# Editing a minibinder against a mycothiol-dependent maleylpyruvate isomerase domain protein

The target was a mycothiol-dependent maleylpyruvate isomerase metal-binding domain-containing protein from Actinomycetes.

Target sequence: MTTHHTPQASWGDDVRVLARALDQAGDVLDQVHRDVLDRPTPCADWDVAALADHLVATPPNFLAMAHGEQPDWSAPPHVTEEWGPAFRVAGDDLIHWWHEHGGETESTADMATSELAVHTWDLARAIGFPVERLDPQVATRALEFLRSGLTPDNRGGVFGPEQQAAADAGPYVRLAAFAGRSTG

Starting binder sequence: SSLSSSEFRAILRLFFPKLVRIVSSDLSDDEKLEKAEELIEEFREKYGLDDREVKTLRFMVAWLMMWSNQ

This is the structural model for those sequences.
Amino acid sequence: MTTHHTPQASWGDDVRVLARALDQAGDVLDQVHRDVLDRPTPCADWDVAALADHLVATPPNFLAMAHGEQPDWSAPPHVTEEWGPAFRVAGDDLIHWWHEHGGETESTADMATSELAVHTWDLARAIGFPVERLDPQVATRALEFLRSGLTPDNRGGVFGPEQQAAADAGPYVRLAAFAGRSTG
Amino acid sequence: SSLSSSEFRAILRLFFPKLVRIVSSDLSDDEKLEKAEELIEEFREKYGLDDREVKTLRFMVAWLMMWSNQ
């Protein structure tokens, strides 16, 4: 007999969207395997292996920051297999913490969502995961948050120049273009 | 503090671009963290932020410092 779980309907909108961002990142990481690890990614300094290590470390690092710690983002643990499962275990811990403490750190969920959203795009493009399957609700929320702080005159140290997106592009293509990624 | 969620979110939207300028500068990481703490103290005093709200600002500093070093 399984135990009762808190229904997602009782979560704030920011935590619900973070849960979707975690789910999709896990789905893309499930497609990582040895034959793609050396491929380049939109992150100039990272191949697929390095980006996947960064992503798997993202939920534990956000949890550490929530506790006031300074995680070492430059040296994520190396993952050799089962990237998706490792990520999902860590993601479950993070979402549980945010659910319990959401009133304390409500707006920090959007930071995690934005981080996951942009790098999930980067991984999806690098491994050939169809980007049209990525969740537009995640992209819309991430883009709204990022636009509240990143302007054309201050963003150069964070993202490359904003790219063009087709006039009919969906929200995720628009997010990637905002984040300086080629969408073509 | 007596700030509503929507009021604090508005304050975050003022803080965020100021923090981005610090993080994007040519300063060393230690100097960026020092400037970020000065900005946090400025906002704490100006808007009467409580410890939770200050913790949120520090979280944003840690996040943006990580992002800028990718």
């Amino acid at each position: 007999m399984t135990t009762h779980h808190t229904p997602q309907a009782s979560w704030g909108d920011d935590v619900r969207v973070l849960a979707r961002a975690l789910d999709q990142a896990g789905d893309v990481l499930d497609q990582v395997h040895r034959d793609v690890l050396d491929r380049p990614t939109p992150c100039a300094d990272w191949d697929v292996a390095a980006l996947a290590d960064h992503l798997v470390a993202t939920p534990p690092n956000f949890l550490a920051m929530a506790h006031g710690e300074q995680p070492d983002w430059s040296a994520p643990p190396h993952v050799t297999e089962e990237w998706g499962p490792a990520f999902r275990v860590a993601g479950d811990d993070l979402i549980h913490w945010w659910h319990e403490h959401g009133g304390e750190t409500e707006s920090t969920a959007d930071m995690a969502t934005s981080e996951l959203a942009v790098h999930t795009w980067d991984l999806a493009r690098a491994i050939g995961f169809p980007v049209e399957r990525l969740d537009p609700q995640v992209a819309t929320r991430a883009l709204e948050f990022l636009r509240s702080g990143l302007t054309p005159d201050n963003r150069g140290g964070v993202f490359g120049p904003e790219q063009q997106a087709a006039a009919d592009a969906g929200p995720y293509v628009r997010l990637a273009a905002f984040a300086g990624r080629s969408t073509g | 503090s007596s700030l509503s969620s929507s009021e604090f979110r508005a304050i975050l939207r003022l803080f965020f671009p100021k923090l981005v300028r610090i993080v994007s500068s040519d300063l060393s990481d230690d100097e960026k963290l020092e400037k970020a703490e000065e900005l946090i103290e400025e906002f704490r005093e100006k808007y009467g932020l409580d410890d939770r709200e200050v913790k949120t600002l520090r979280f944003m500093v840690a996040w943006l410092m990580m992002w800028s070093n990718q």

All structures and binding outcomes here were computed, and none was measured.

## The middle and end of binder helix 3

With F59W in place, predicted binding was about the same as for the starting design, which was retained. The binder's F59 had rested against target F62, M65, A66, T108 and M111. Tryptophan traded T108 and M111 for target W97 and W98, so the gains and losses may have cancelled.

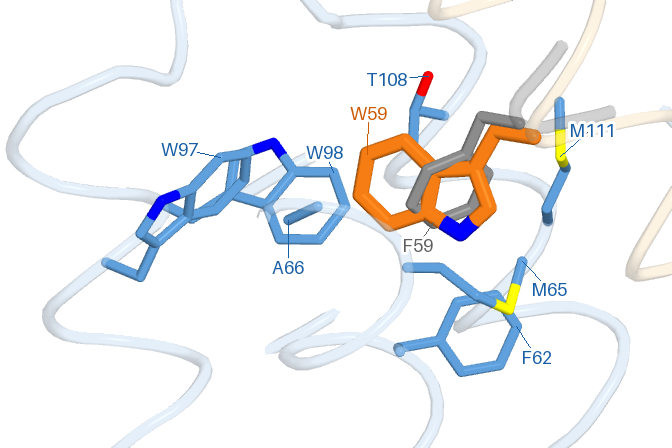
F59W beside target F62, M65, W98 and M111, with the old side chain gray, the new one orange and target residues blue. Here and below, any dashes link polar atoms that lie close in one sampled model; some don't hold up in repeat predictions, and the text doesn't count them.

The next step paired R52Y with W63R, and binding was predicted to be far looser, so both were dropped. Binder position 52 lost its hydrogen bond to the backbone of target G103 and only grazed T105. At binder position 63, arginine formed a salt bridge with target E115 but gave up tryptophan's contacts with F145 and L146. Burying a charge among nonpolar groups is often costly, though either edit could have contributed.

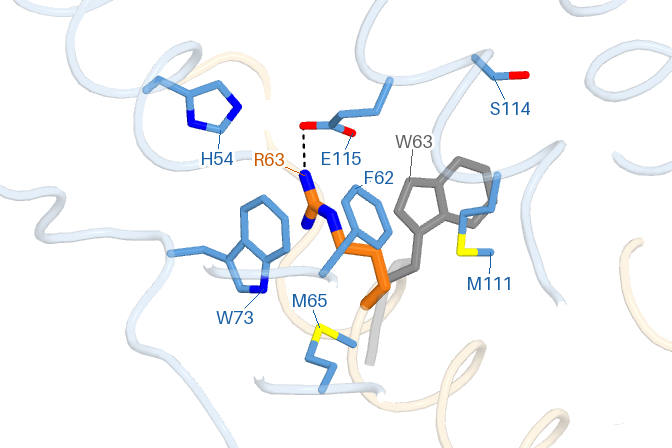
W63R among target F62, M111, E115 and W73.

Once M60F was in the sequence, predicted affinity was far lower, and the edit was rejected. Phenylalanine kept methionine's contact with target M111 and reached F145. Meanwhile, on binder helix 1, F16, P17 and V20 lost target F145, G149 and L150, respectively. The rigid ring may have crowded that helix: a contact gained in one place can cost others nearby.

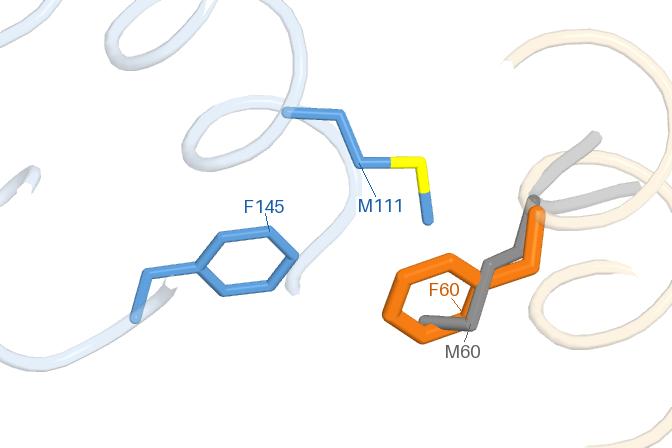
M60F with target M111 and F145.

Versus the starting design, M66R was predicted to bind about equally well and was not kept. Methionine had touched target W73 and E115. Arginine stayed against W73, formed a salt bridge with E115 and hydrogen-bonded to target H54. Those bonds may only have repaid the cost of stripping water from charged groups.

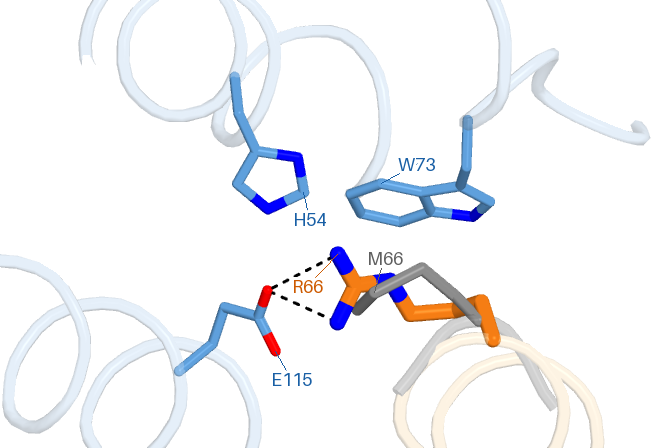
M66R near target H54, W73 and E115.

With F59S in place, modelled binding was about the same, and the starting design stood. Of phenylalanine's broad footprint, serine retained only target M65, while the binder's M60 gained target F145. The contacts did not explain why losing the ring cost so little.

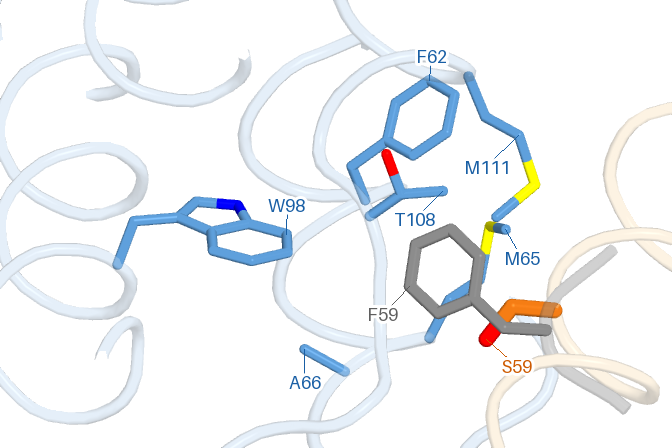
F59S beside target F62, M65, A66 and M111.

## Binder helix 1 and its neighbours on helix 3

V20L was flagged as a probably tighter binder in the predictions, and it became the best design so far. Valine had touched target L150 and N154; leucine kept both and reached G149, while the binder's W63 gained target S114. The longer nonpolar side chain plausibly fitted better where the target's helix gave way to a loop.

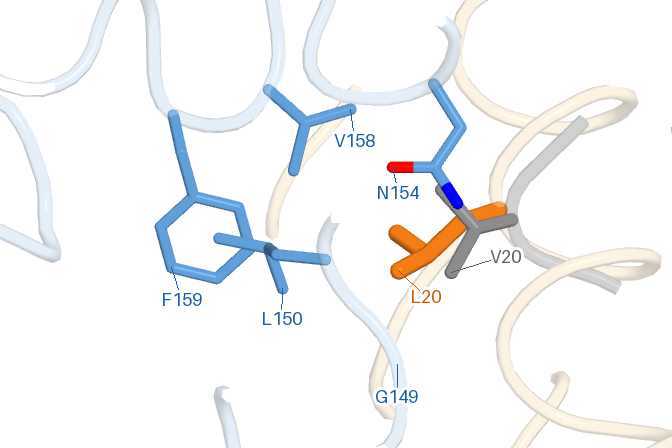
V20L with target G149, L150 and N154.

Once R13S and N69H were added, predicted affinity was higher, and both were carried forward with V20L. The binder's R13 had leaned on target S148, which serine scarcely reached. At the end of binder helix 3, N69 had lacked a steady partner, whereas histidine settled against target W73. The binder's F16 also gained target L146 and L150, and its L20 exchanged target G149 for V158. The new ring contact or a resettled helix 1 could have helped, but neither edit was tested alone.

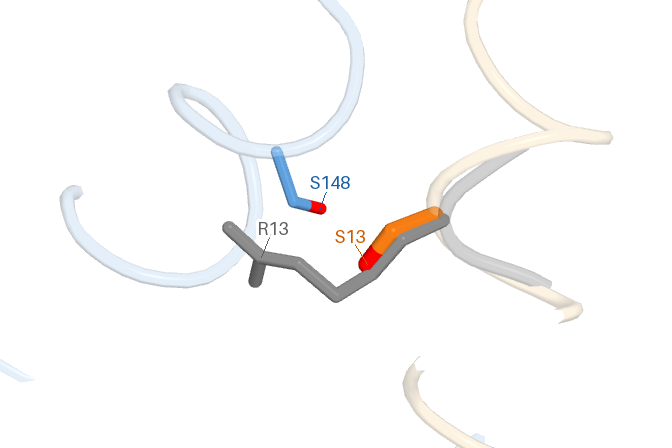
R13S next to target S148.

Versus the best design so far, S24N with M60L was predicted to bind worse, and neither was adopted. Asparagine preserved serine's hydrogen bond to the backbone of target N154, added one to that of R155 and touched G156. Leucine held target M111 but lost F145, which methionine reached in this design. The binder's F16 and P17 also lost contacts, so extra hydrogen bonding had not ensured a better prediction.

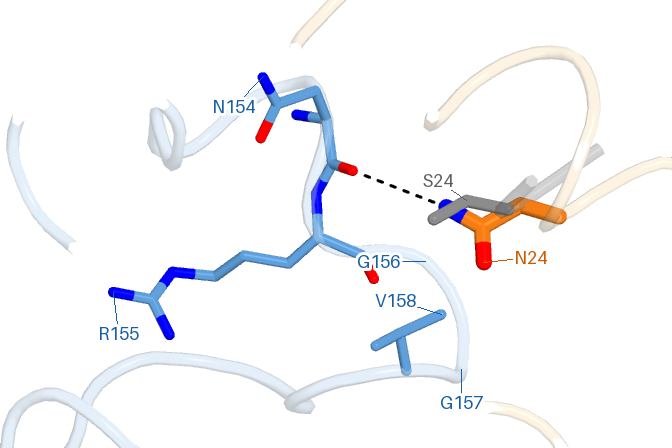
S24N along target N154, R155 and G156.

With R9L and F59L in place, predicted binding was weaker, and the pair was discarded. The binder's R9 had formed a salt bridge with target E106, whereas leucine simply touched S107. At binder position 59, leucine kept target M65, T108 and M111 but lost F62, A66 and W98. Since serine had been tolerated there, the missing salt bridge was a reasonable suspect, although that comparison came from an earlier design.

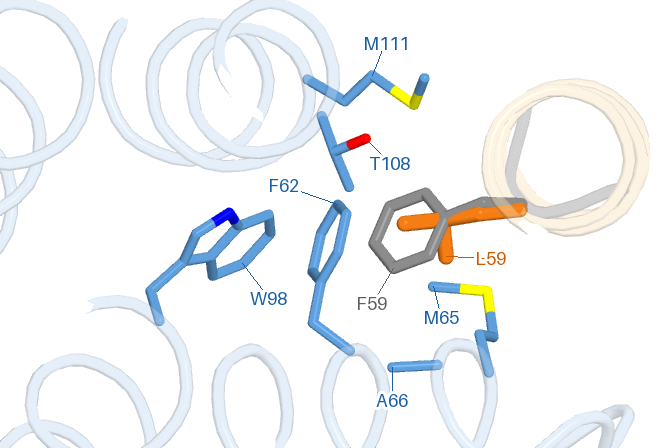
F59L among target F62, M65, W98, T108 and M111.

Combining L20N and F59I gave a much looser predicted complex, and both edits were set aside. Asparagine hydrogen-bonded to target N154 but lost leucine's contact with V158. Isoleucine retained only target M65 and M111 from phenylalanine's patch. A polar amide may have been a poor match for the nonpolar target residues L150 and V158, but the step did not separate the edits.

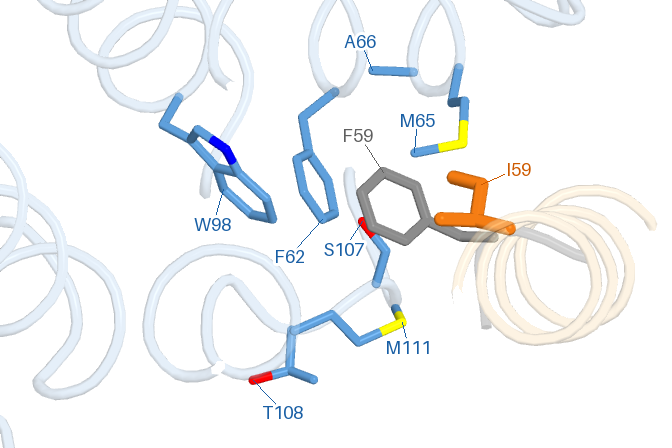
F59I beside target F62, M65, W98 and M111.

Once F16N and W63L were in the sequence, computed affinity fell sharply, and neither was kept. The binder's F16 had covered target F145, L146, G149 and L150; asparagine found no lasting contact. Leucine retained target F62 and M111 but lost tryptophan's other partners, including a hydrogen bond to E115. The whole binder shifted on the target, suggesting that one or both rings had anchored it.

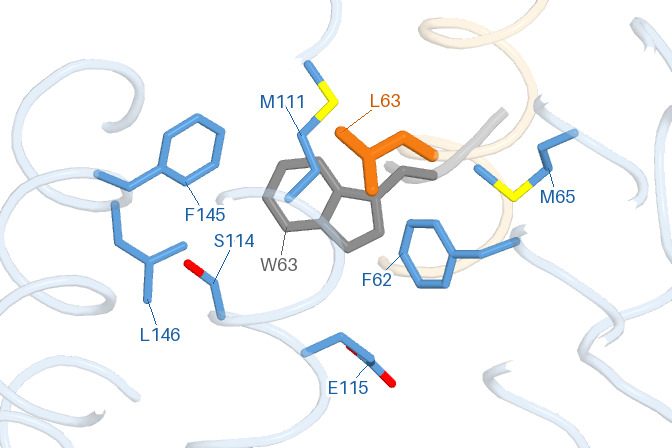
W63L among target F62, M111, E115 and F145.

Versus the best design so far, L20M with M66Q was expected to bind about equally well, so the sequence stayed as it was. Like leucine, methionine at binder position 20 touched target L150, N154 and V158, consistent with that site accepting longer nonpolar side chains. Glutamine kept target W73 and exchanged contacts with N61 and F62 for a hydrogen bond to E115.

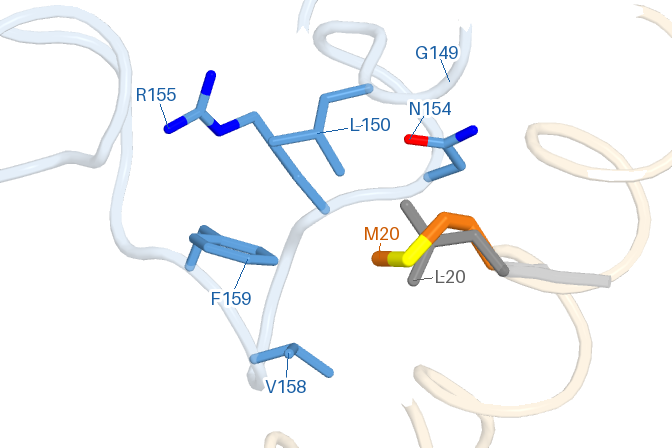
L20M with target L150, N154 and V158.

## Along binder helix 3 and its tail

With Q70E in place, predicted binding was about level with the best design so far, and glutamine was retained. Both versions of the binder's terminal residue touched target W46 and hydrogen-bonded to H54 and H119. Glutamate, however, lost the hydrogen bond to target E115 and put a like charge beside it. The contacts left it unclear why this carried no evident penalty.

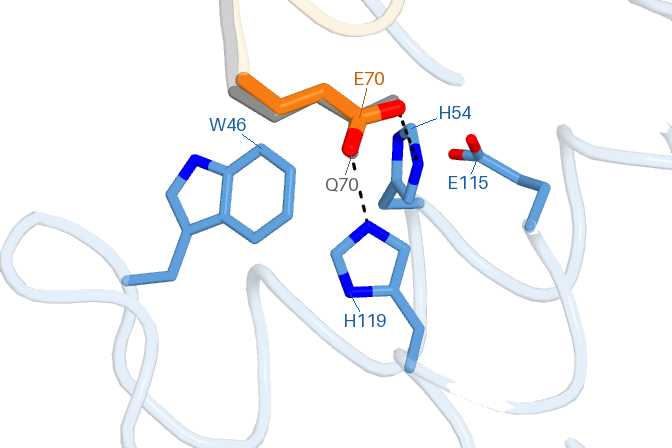
Q70E near target W46, H54, E115 and H119.

M60L alone was flagged as probably looser in the predictions and was rejected. Leucine again held target M111 and lost F145. The binder's F16 lost target L146, and its P17 lost target G149 and a backbone hydrogen bond to N154. This edit could therefore account for the earlier decline alongside S24N. With phenylalanine also disfavored, methionine's flexible, unbranched chain seemed to fit without disturbing helix 1.

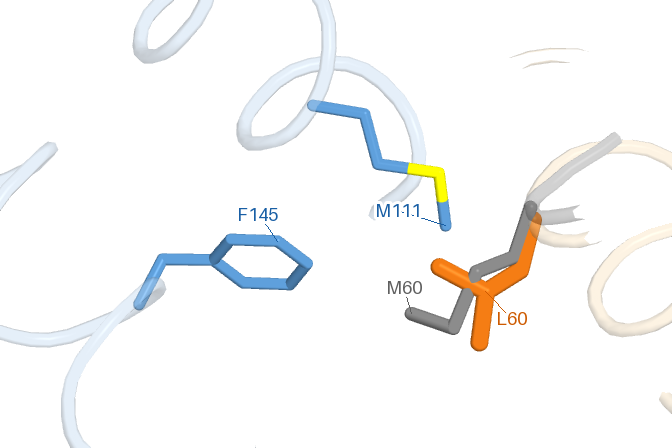
M60L with target M111 and F145.

Once R52H was in the sequence, predicted affinity was essentially unchanged, and arginine stayed. Both side chains lay against target E104, suggesting that this contact did not require arginine's length or full charge.

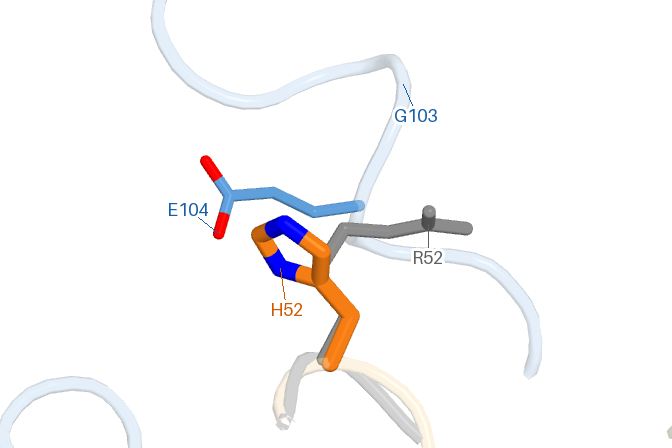
R52H beside target G103 and E104.

## The whole interface

The best design overall carried R13S, V20L and N69H. It was predicted to bind far better than the start, with a confidently modelled interface.

Final binder sequence: SSLSSSEFRAILSLFFPKLLRIVSSDLSDDEKLEKAEELIEEFREKYGLDDREVKTLRFMVAWLMMWSHQ

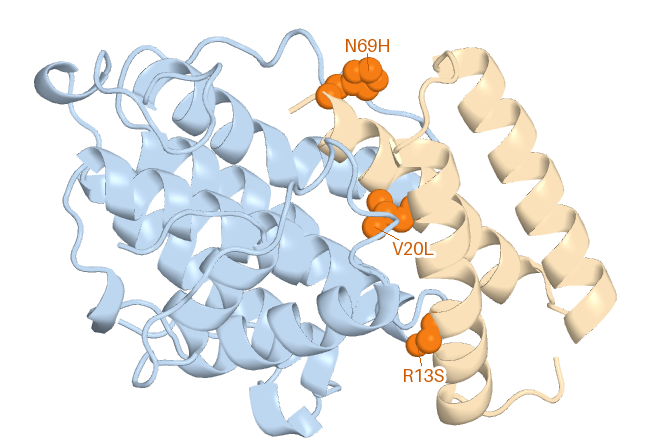
The final complex, with the target pale blue, the binder pale orange and the side chains changed by R13S, V20L and N69H as orange spheres.

The predictions favored a largely nonpolar core. Binder F16 lay on target F145, L146 and L150, and binder W63 spanned target F62, M111 and F145, although both were edited only in pairs. Binder W67, never edited, contacted target V118, H119, V158 and F159. The clearest single-edit preferences were leucine over valine at binder position 20 and methionine over leucine or phenylalanine at 60.

Around that core, the predictions favored binder S13 and H69 together, the latter against target W73, and possibly a positive charge at binder position 9 facing target E106. Binder positions 52, 59, 66 and 70 each tolerated some substitution without gaining from it. The predictions argued against branched or aromatic replacements for binder M60 and, less certainly, against polar residues at 16 or 20 and the loss of tryptophan at 63.